# Reworking a nanobody against GSK3-beta interaction protein

The target is GSK3-beta interaction protein from Diptera, possibly one domain of it: MSSNLPHFDTASDSPEPLLEWQDEAAAIIKDVENHVKHIQISSKLQSSKTEIFLNLTTLEEATFCIRISTEGFQIVGQLYDTIGSNDNTAVTYETPYALLNSVSERYVQSFGNGLTAALEKLISNE

The starting binder, a nanobody numbered sequentially along its chain: QVQLQESGGGLVQAGGSLRLSCAASGNTSSIRVTGWYRQAPGKERELVASIRRIGMKNYADSVKGRFTISRDNAKNTVYLQMNSLKPEDTAVYYCAARRTSSYLVFYGGEELWDYWGQGTQVTVSS

Every effect on binding described here comes from a calculated judgement of the interface, and the structures are modelled too; nothing was measured at the bench.

## CDR3 beside D31 and E126

Q: The first candidate carries two CDR3 substitutions, R to S at position 98 and S to D at position 102. How does it compare with the starting nanobody, which is the working design?

A: The pair is predicted to destabilize the complex strongly, so the working design stays as it is. In that design, binder R98 forms a salt bridge with target E126, while S102 hydrogen-bonds to D31 and rests against L122. The model finds no reliable placement for the new candidate, so there are no new contacts to read. One likely factor is charge: S98 cannot pair with E126 as R98 does.

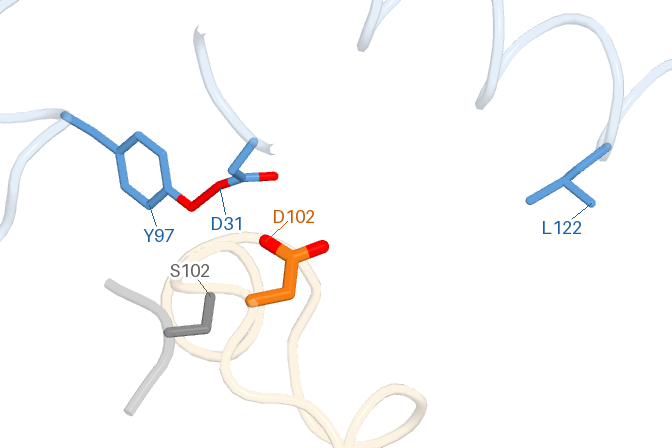
S to D at position 102, with the old side chain in gray, the new one in orange and target residues D31, Y97 and L122 in blue. These views use one predicted model apiece and draw its polar contacts as dashes; the text counts only contacts that most of the models share.

Q: The next candidate keeps D at position 102 and adds T to I at position 28 in CDR1 and M to I at position 56 in CDR2. What happens with R98 left in place?

A: This candidate is expected to reduce affinity, and the working design is kept. Position 28 has no steady target contact before or after. M56 lies against T70, G72 and F73; I56 meets only S69 and T70. D102 has just a marginal contact with D31 and Y97, and Y103 loses its hydrogen bond to E24. The shorter, branched I may cover this patch less well than M, though the substitutions are not separated.

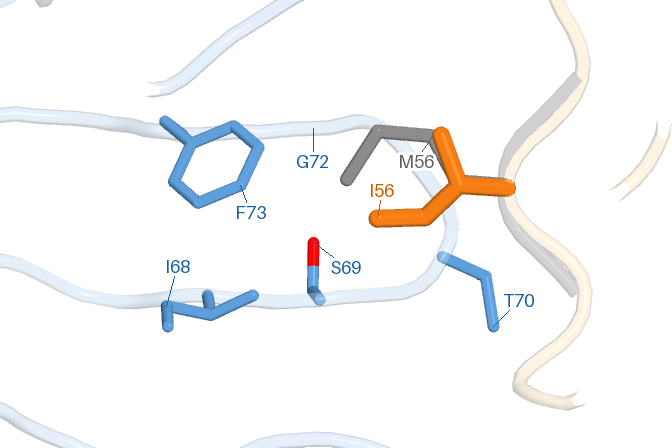
M to I at position 56, with the old binder laid onto the new pose, near target residues I68, S69, T70, G72 and F73.

## CDR2 over E20 and W21, with CDR3 alongside

Q: Two CDR2 substitutions, R to H at position 53 and I to W at position 54, are joined by Y to I at position 107 in CDR3. Does the interface accept them?

A: A large loss is predicted: the trio is modelled to destabilize the complex, and the working design does not change. R53 normally sits against E20, I54 against E20, W21 and E24, and Y107 against Y97, F111, L115 and L119. With no dependable pose for the candidate, the contacts cannot say which substitution does the harm. Losing the aromatic ring of Y107 is one plausible contributor.

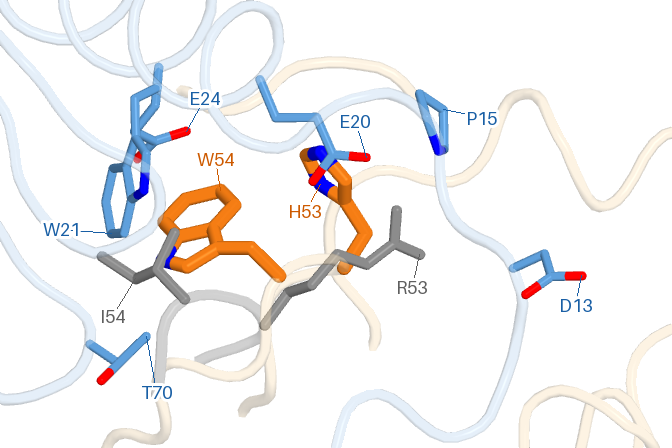
R to H at position 53 and I to W at position 54, with target residues D13, P15, E20, W21, E24 and T70.

Q: What if G becomes D at position 55 in CDR2, while CDR3 takes F to W at position 106 and L to W at position 112?

A: The combination is expected to reduce affinity, leaving the working design in place. Residue 55 only grazes T70, whether G or D. F106 rests on T95, but W106 finds no steady partner. L112 contacts L122 and I123; W112 keeps L122 and trades I123 for L119. Nearby, S102 loses L122 and Y103 loses its hydrogen bond to E24. The bulk of W may be hard to accommodate here.

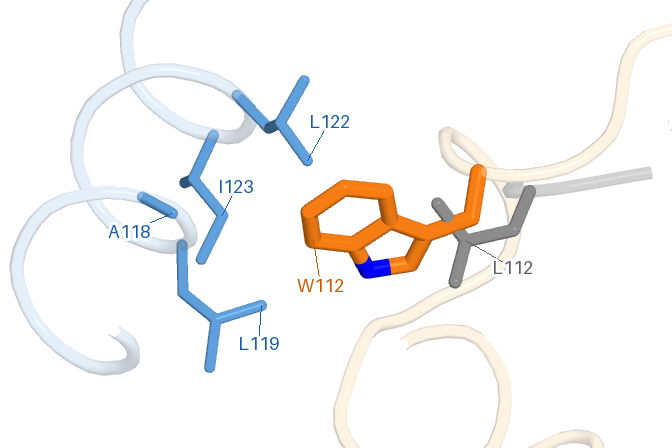
L to W at position 112, near target residues A118, L119, L122 and I123.

## The CDR1 edge and the CDR3 tip

Q: One candidate places S to Y at position 29 in CDR1 and G to N at position 108 in CDR3. Can a new aromatic at the edge help?

A: Overall, these substitutions are predicted to destabilize the complex, and the working design stands. S29 has no steady target contact, whereas Y29 reaches P15. G108 has a slight contact with L119 that N108 loses. The whole pose shifts: S102 and L104 both leave L122, and F106 exchanges T95 for F111. The new contact at P15 probably does not repay the losses around L122.

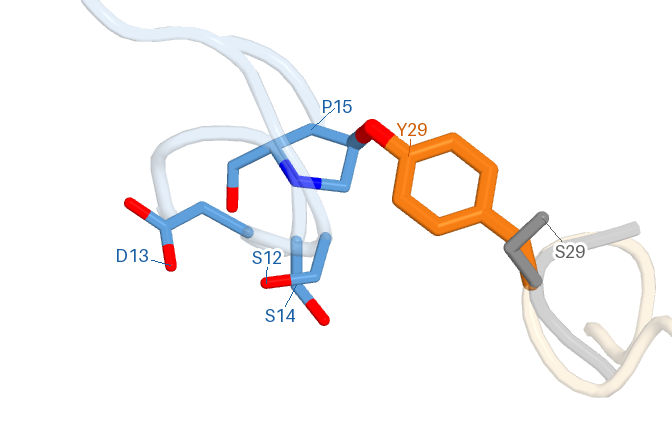
S to Y at position 29, with target residues S12, D13, S14 and P15.

Q: Now three substitutions come together: I to L at position 54, R to S at position 98 and G to F at position 108. Do they improve on the working design?

A: No, affinity is expected to fall, and the working design is retained. L54 keeps the neighbors of I54, namely E20, W21 and E24. F108 gains L115, A118 and L122, a clear increase in greasy contact. S98, however, has no steady partner where R98 had its salt bridge with E126. As the pose shifts, M56 gives up G72 and F73 for W21. Losing the charge pair may outweigh what F108 adds, but the candidate does not isolate either effect.

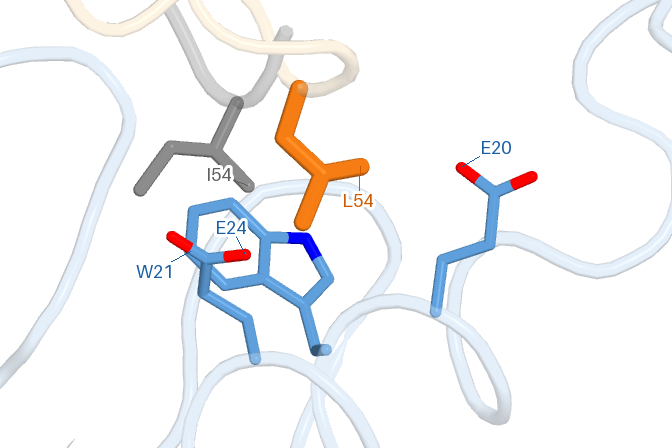
I to L at position 54, beside target residues E20, W21 and E24.

Q: How does the complex respond to R to K at position 53 in CDR2, with L to E at position 104 and F to K at position 106 in CDR3?

A: It is predicted to be destabilized, so nothing is carried forward. K53 stays against E20 and forms a salt bridge with it. L104 originally meets D31, Y97, F111, A118 and L122, and its backbone hydrogen-bonds to Y97; E104 retains only packing with Y97. K106 loses T95. In the shifted pose, Y107 also leaves Y97 and E111 leaves I123. A charged E is probably a poor match for the largely hydrophobic surroundings of position 104.

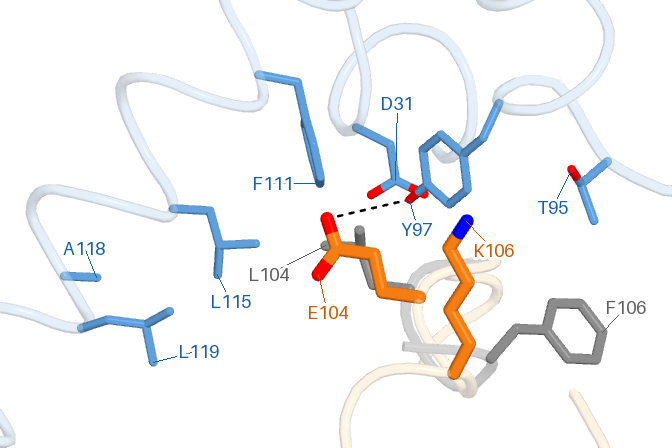
L to E at position 104 and F to K at position 106, with target residues D31, T95, Y97, F111, L115, A118 and L119.

## Y103 and the surface around F73 and Y97

Q: T to G at position 100, Y to F at position 103 and L to F at position 112 all fall in CDR3. What do they do together?

A: Very little: the complex is predicted to be about as stable as before, and the working design is kept. T100 loses its hydrogen bond to E126 on becoming G. F103 gives up the hydrogen bond to E24 and the backbone hydrogen bond to D31, yet still covers I28, F73, T95, P96 and Y97. F112 keeps L122 and I123 and adds L119. The aromatic ring at position 103 may therefore matter more than its hydroxyl, although F112 could be compensating.

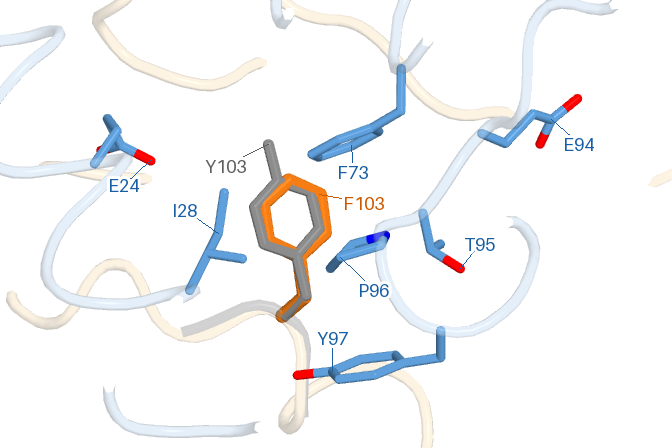
Y to F at position 103, among target residues E24, I28, F73, E94, T95, P96 and Y97.

Q: Suppose position 103 goes from Y to R instead, alongside S to T at position 102 and F to L at position 106. Is the ring replaceable?

A: This candidate is expected to reduce affinity greatly, and the working design remains. No trustworthy pose emerges, so the new contacts are unknown. What is at stake is clear from the old ones: Y103 lies against E24, I28, F73, T95, P96 and Y97, S102 contacts D31 and L122, and F106 meets T95. R brings charge but no aromatic ring, which is a likely part of the problem.

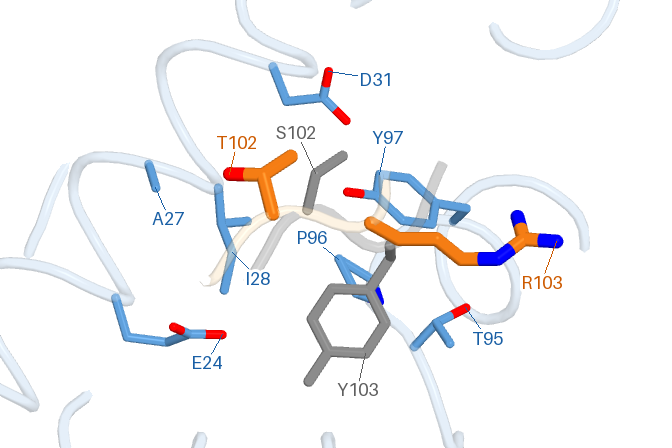
S to T at position 102 and Y to R at position 103, with target residues E24, A27, I28, D31, T95, P96 and Y97.

Q: Y to F at position 103 returns, now with G to N at position 26 in CDR1 and S to G at position 101 in CDR3. Does this company change the picture?

A: Again the predicted stability is roughly unchanged, and the working design is not replaced. Residue 26 has no steady target contact in either form. G101 loses the hydrogen bond that S101 makes to E24, keeping only faint contact with E24 and A27. F103 also loses its bond to E24, but retains its backbone hydrogen bond to D31 and the contacts with I28, F73, T95, P96 and Y97. Those polar links to E24 seem to contribute modestly at most.

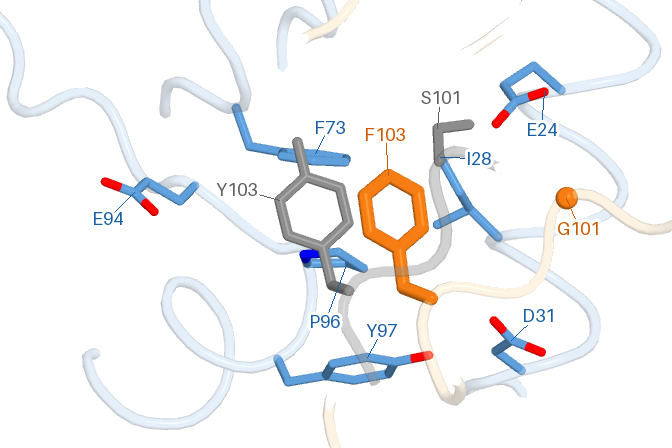
S to G at position 101 and Y to F at position 103, near target residues E24, I28, D31, F73, E94, P96 and Y97.

## CDR2 and CDR3 across the helices

Q: Here I becomes V at position 54, S becomes D at position 102 and L becomes V at position 112. What is the combined effect?

A: The trio is predicted to stabilize the complex, and all three substitutions enter the working design. V54 keeps E20, W21 and E24. D102 has only slight contact with D31 and Y97, and V112 holds L122 but not I123. The pose shifts: Y107 gains a hydrogen bond to T95, L104 gains L119, and the backbone of Y103 bonds to Y97. Against that, S101 loses its hydrogen bond to E24. These mixed changes do not clearly explain the gain, and no single substitution can claim it.

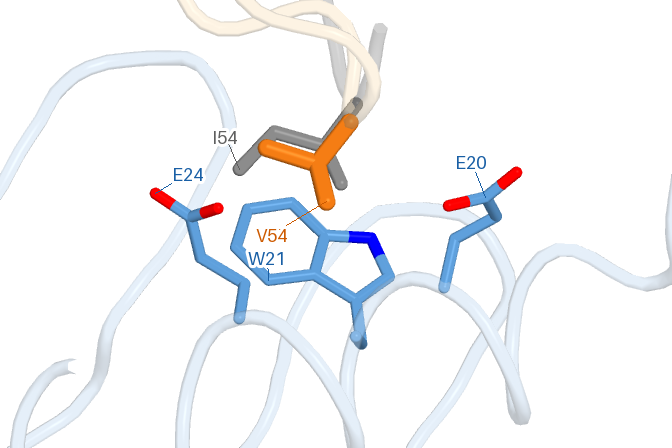
I to V at position 54, beside target residues E20, W21 and E24.

Q: On this new background, Y to R at position 103 is combined with L to M at position 104. Can the neighbor make up for the lost ring?

A: Apparently not: affinity is expected to drop, and the working design holds. R103 retains only a glancing contact with D31, losing I28, F73, T95, P96 and Y97. M104 does find L115, A118 and L122, and its backbone hydrogen-bonds to D31. Yet Y107 loses its bond to T95 and V112 loses L122. Charged R probably cannot replace the aromatic contacts of Y103.

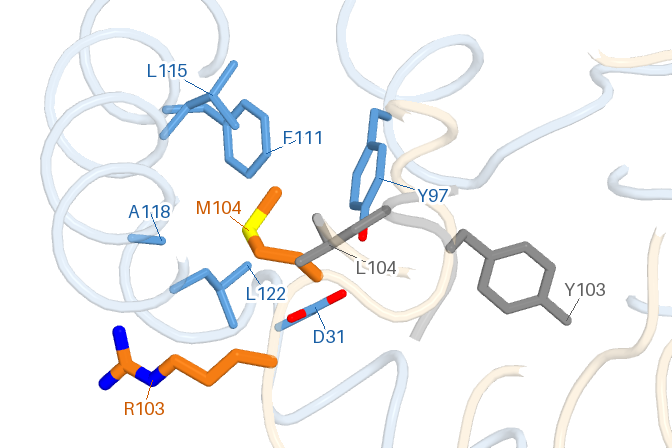
Y to R at position 103 and L to M at position 104, with the old binder laid onto the new pose, near target residues D31, Y97, F111, L115, A118 and L122.

## The M56 patch and the acidic helix

Q: M to I at position 56 and R to S at position 98 now appear as a pair. How do they fare in the updated working design?

A: They are predicted to destabilize the complex severely, so neither is kept. I56 touches W21, T70 and F73 but loses G72. R98 has only a light contact with L122 in this background, and S98 has nothing steady. The N58 side chain gains a hydrogen bond to the backbone of E94, while Y103 loses E24 and Y107 loses T95. D102 also ends up close to D31, where like charges would be expected to repel.

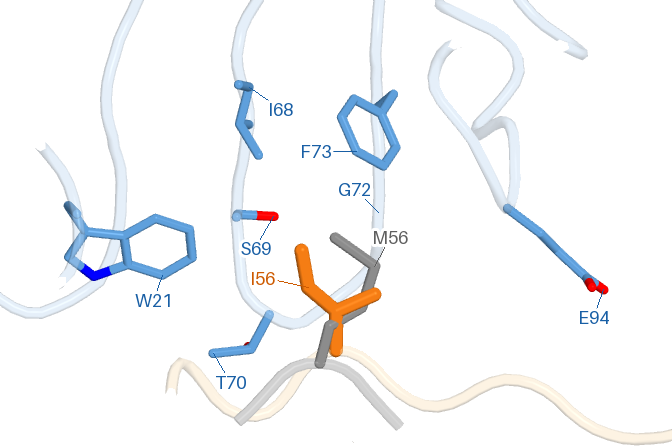
M to I at position 56, around target residues W21, I68, S69, T70, G72, F73 and E94.

Q: Three positions turn to I at once: T at position 28, V at position 54 and M at position 56. Does the added aliphatic character help?

A: The forecast is a large reduction in affinity, and the working design is unchanged. V54 contacts E20, W21 and E24, and M56 contacts T70, G72 and F73, but the candidate yields no pose firm enough to show what replaces them. The cause stays open. Replacing flexible M with branched I is one possible contributor.

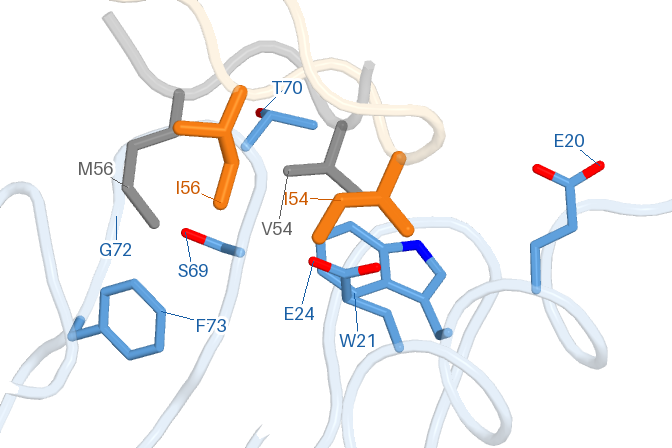
V to I at position 54 and M to I at position 56, with target residues E20, W21, E24, S69, T70, G72 and F73.

Q: The last candidate pairs G to D at position 55 in CDR2 with S to R at position 101 in CDR3. What does the acidic helix make of it?

A: The pair is expected to enhance affinity, and both substitutions join the working design. S101 had only faint contact with E24 and A27. R101 forms salt bridges with E20, D23 and E24 and lies against D23 and A27. D55, like G55, merely brushes T70, while M56 gains W21 as the pose shifts. Positive charge among acidic residues is the likeliest reason, though the two substitutions were not tested apart.

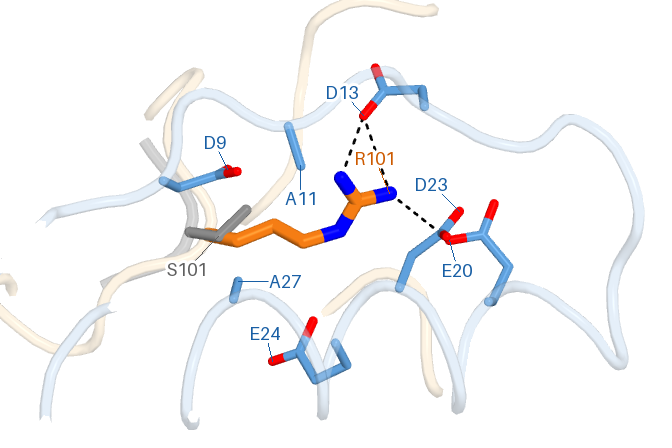
S to R at position 101, with target residues D9, A11, D13, E20, D23, E24 and A27.

## The finished interface

The final working design is the best overall, with V54, D55, R101, D102 and V112, and is predicted to bind far better than the start: QVQLQESGGGLVQAGGSLRLSCAASGNTSSIRVTGWYRQAPGKERELVASIRRVDMKNYADSVKGRFTISRDNAKNTVYLQMNSLKPEDTAVYYCAARRTRDYLVFYGGEEVWDYWGQGTQVTVSS

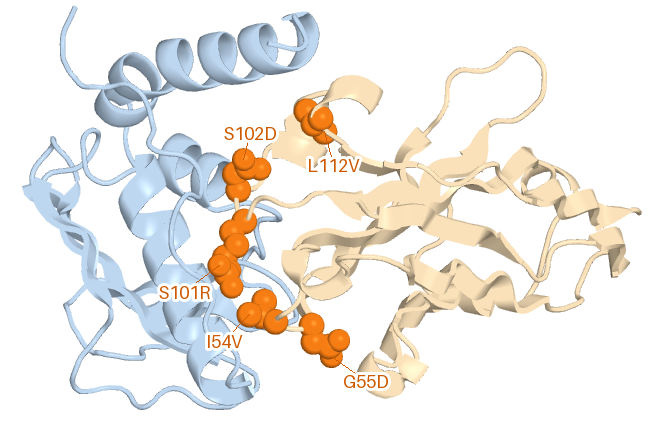
The whole final complex, with the target in pale blue, the binder in pale orange and the side chains that differ from the start as orange spheres.

## What this target wants from a binder

The predictions favor positive charge facing the acidic helix. R101 engages E20, D23 and E24, while R52 pairs with E24 and R53 with E20. R52 was never varied, and the candidates changing R53 do not isolate its role.

At position 103 they favor an aromatic side chain against I28, F73, T95, P96 and Y97. F roughly holds its own in mixed company, whereas both candidates with R lose ground. Y107 adds another aromatic contact near Y97 and L115, but its replacement was tested only once, in a group.

Position 54 suits a medium aliphatic side chain beside E20, W21 and E24: I, L and V make the same contacts there, though not every candidate containing them does well. M at position 56 looks worth keeping over T70, G72 and F73, since each candidate with I there does worse. Position 112 appears to accept V or F near L122, with more doubt over W.

Charge at positions 104 and 106, and S in place of R98, are best avoided on present evidence, always with the caution that other substitutions came along. D at position 102 appears in both losing and winning candidates, so its own effect remains unsettled.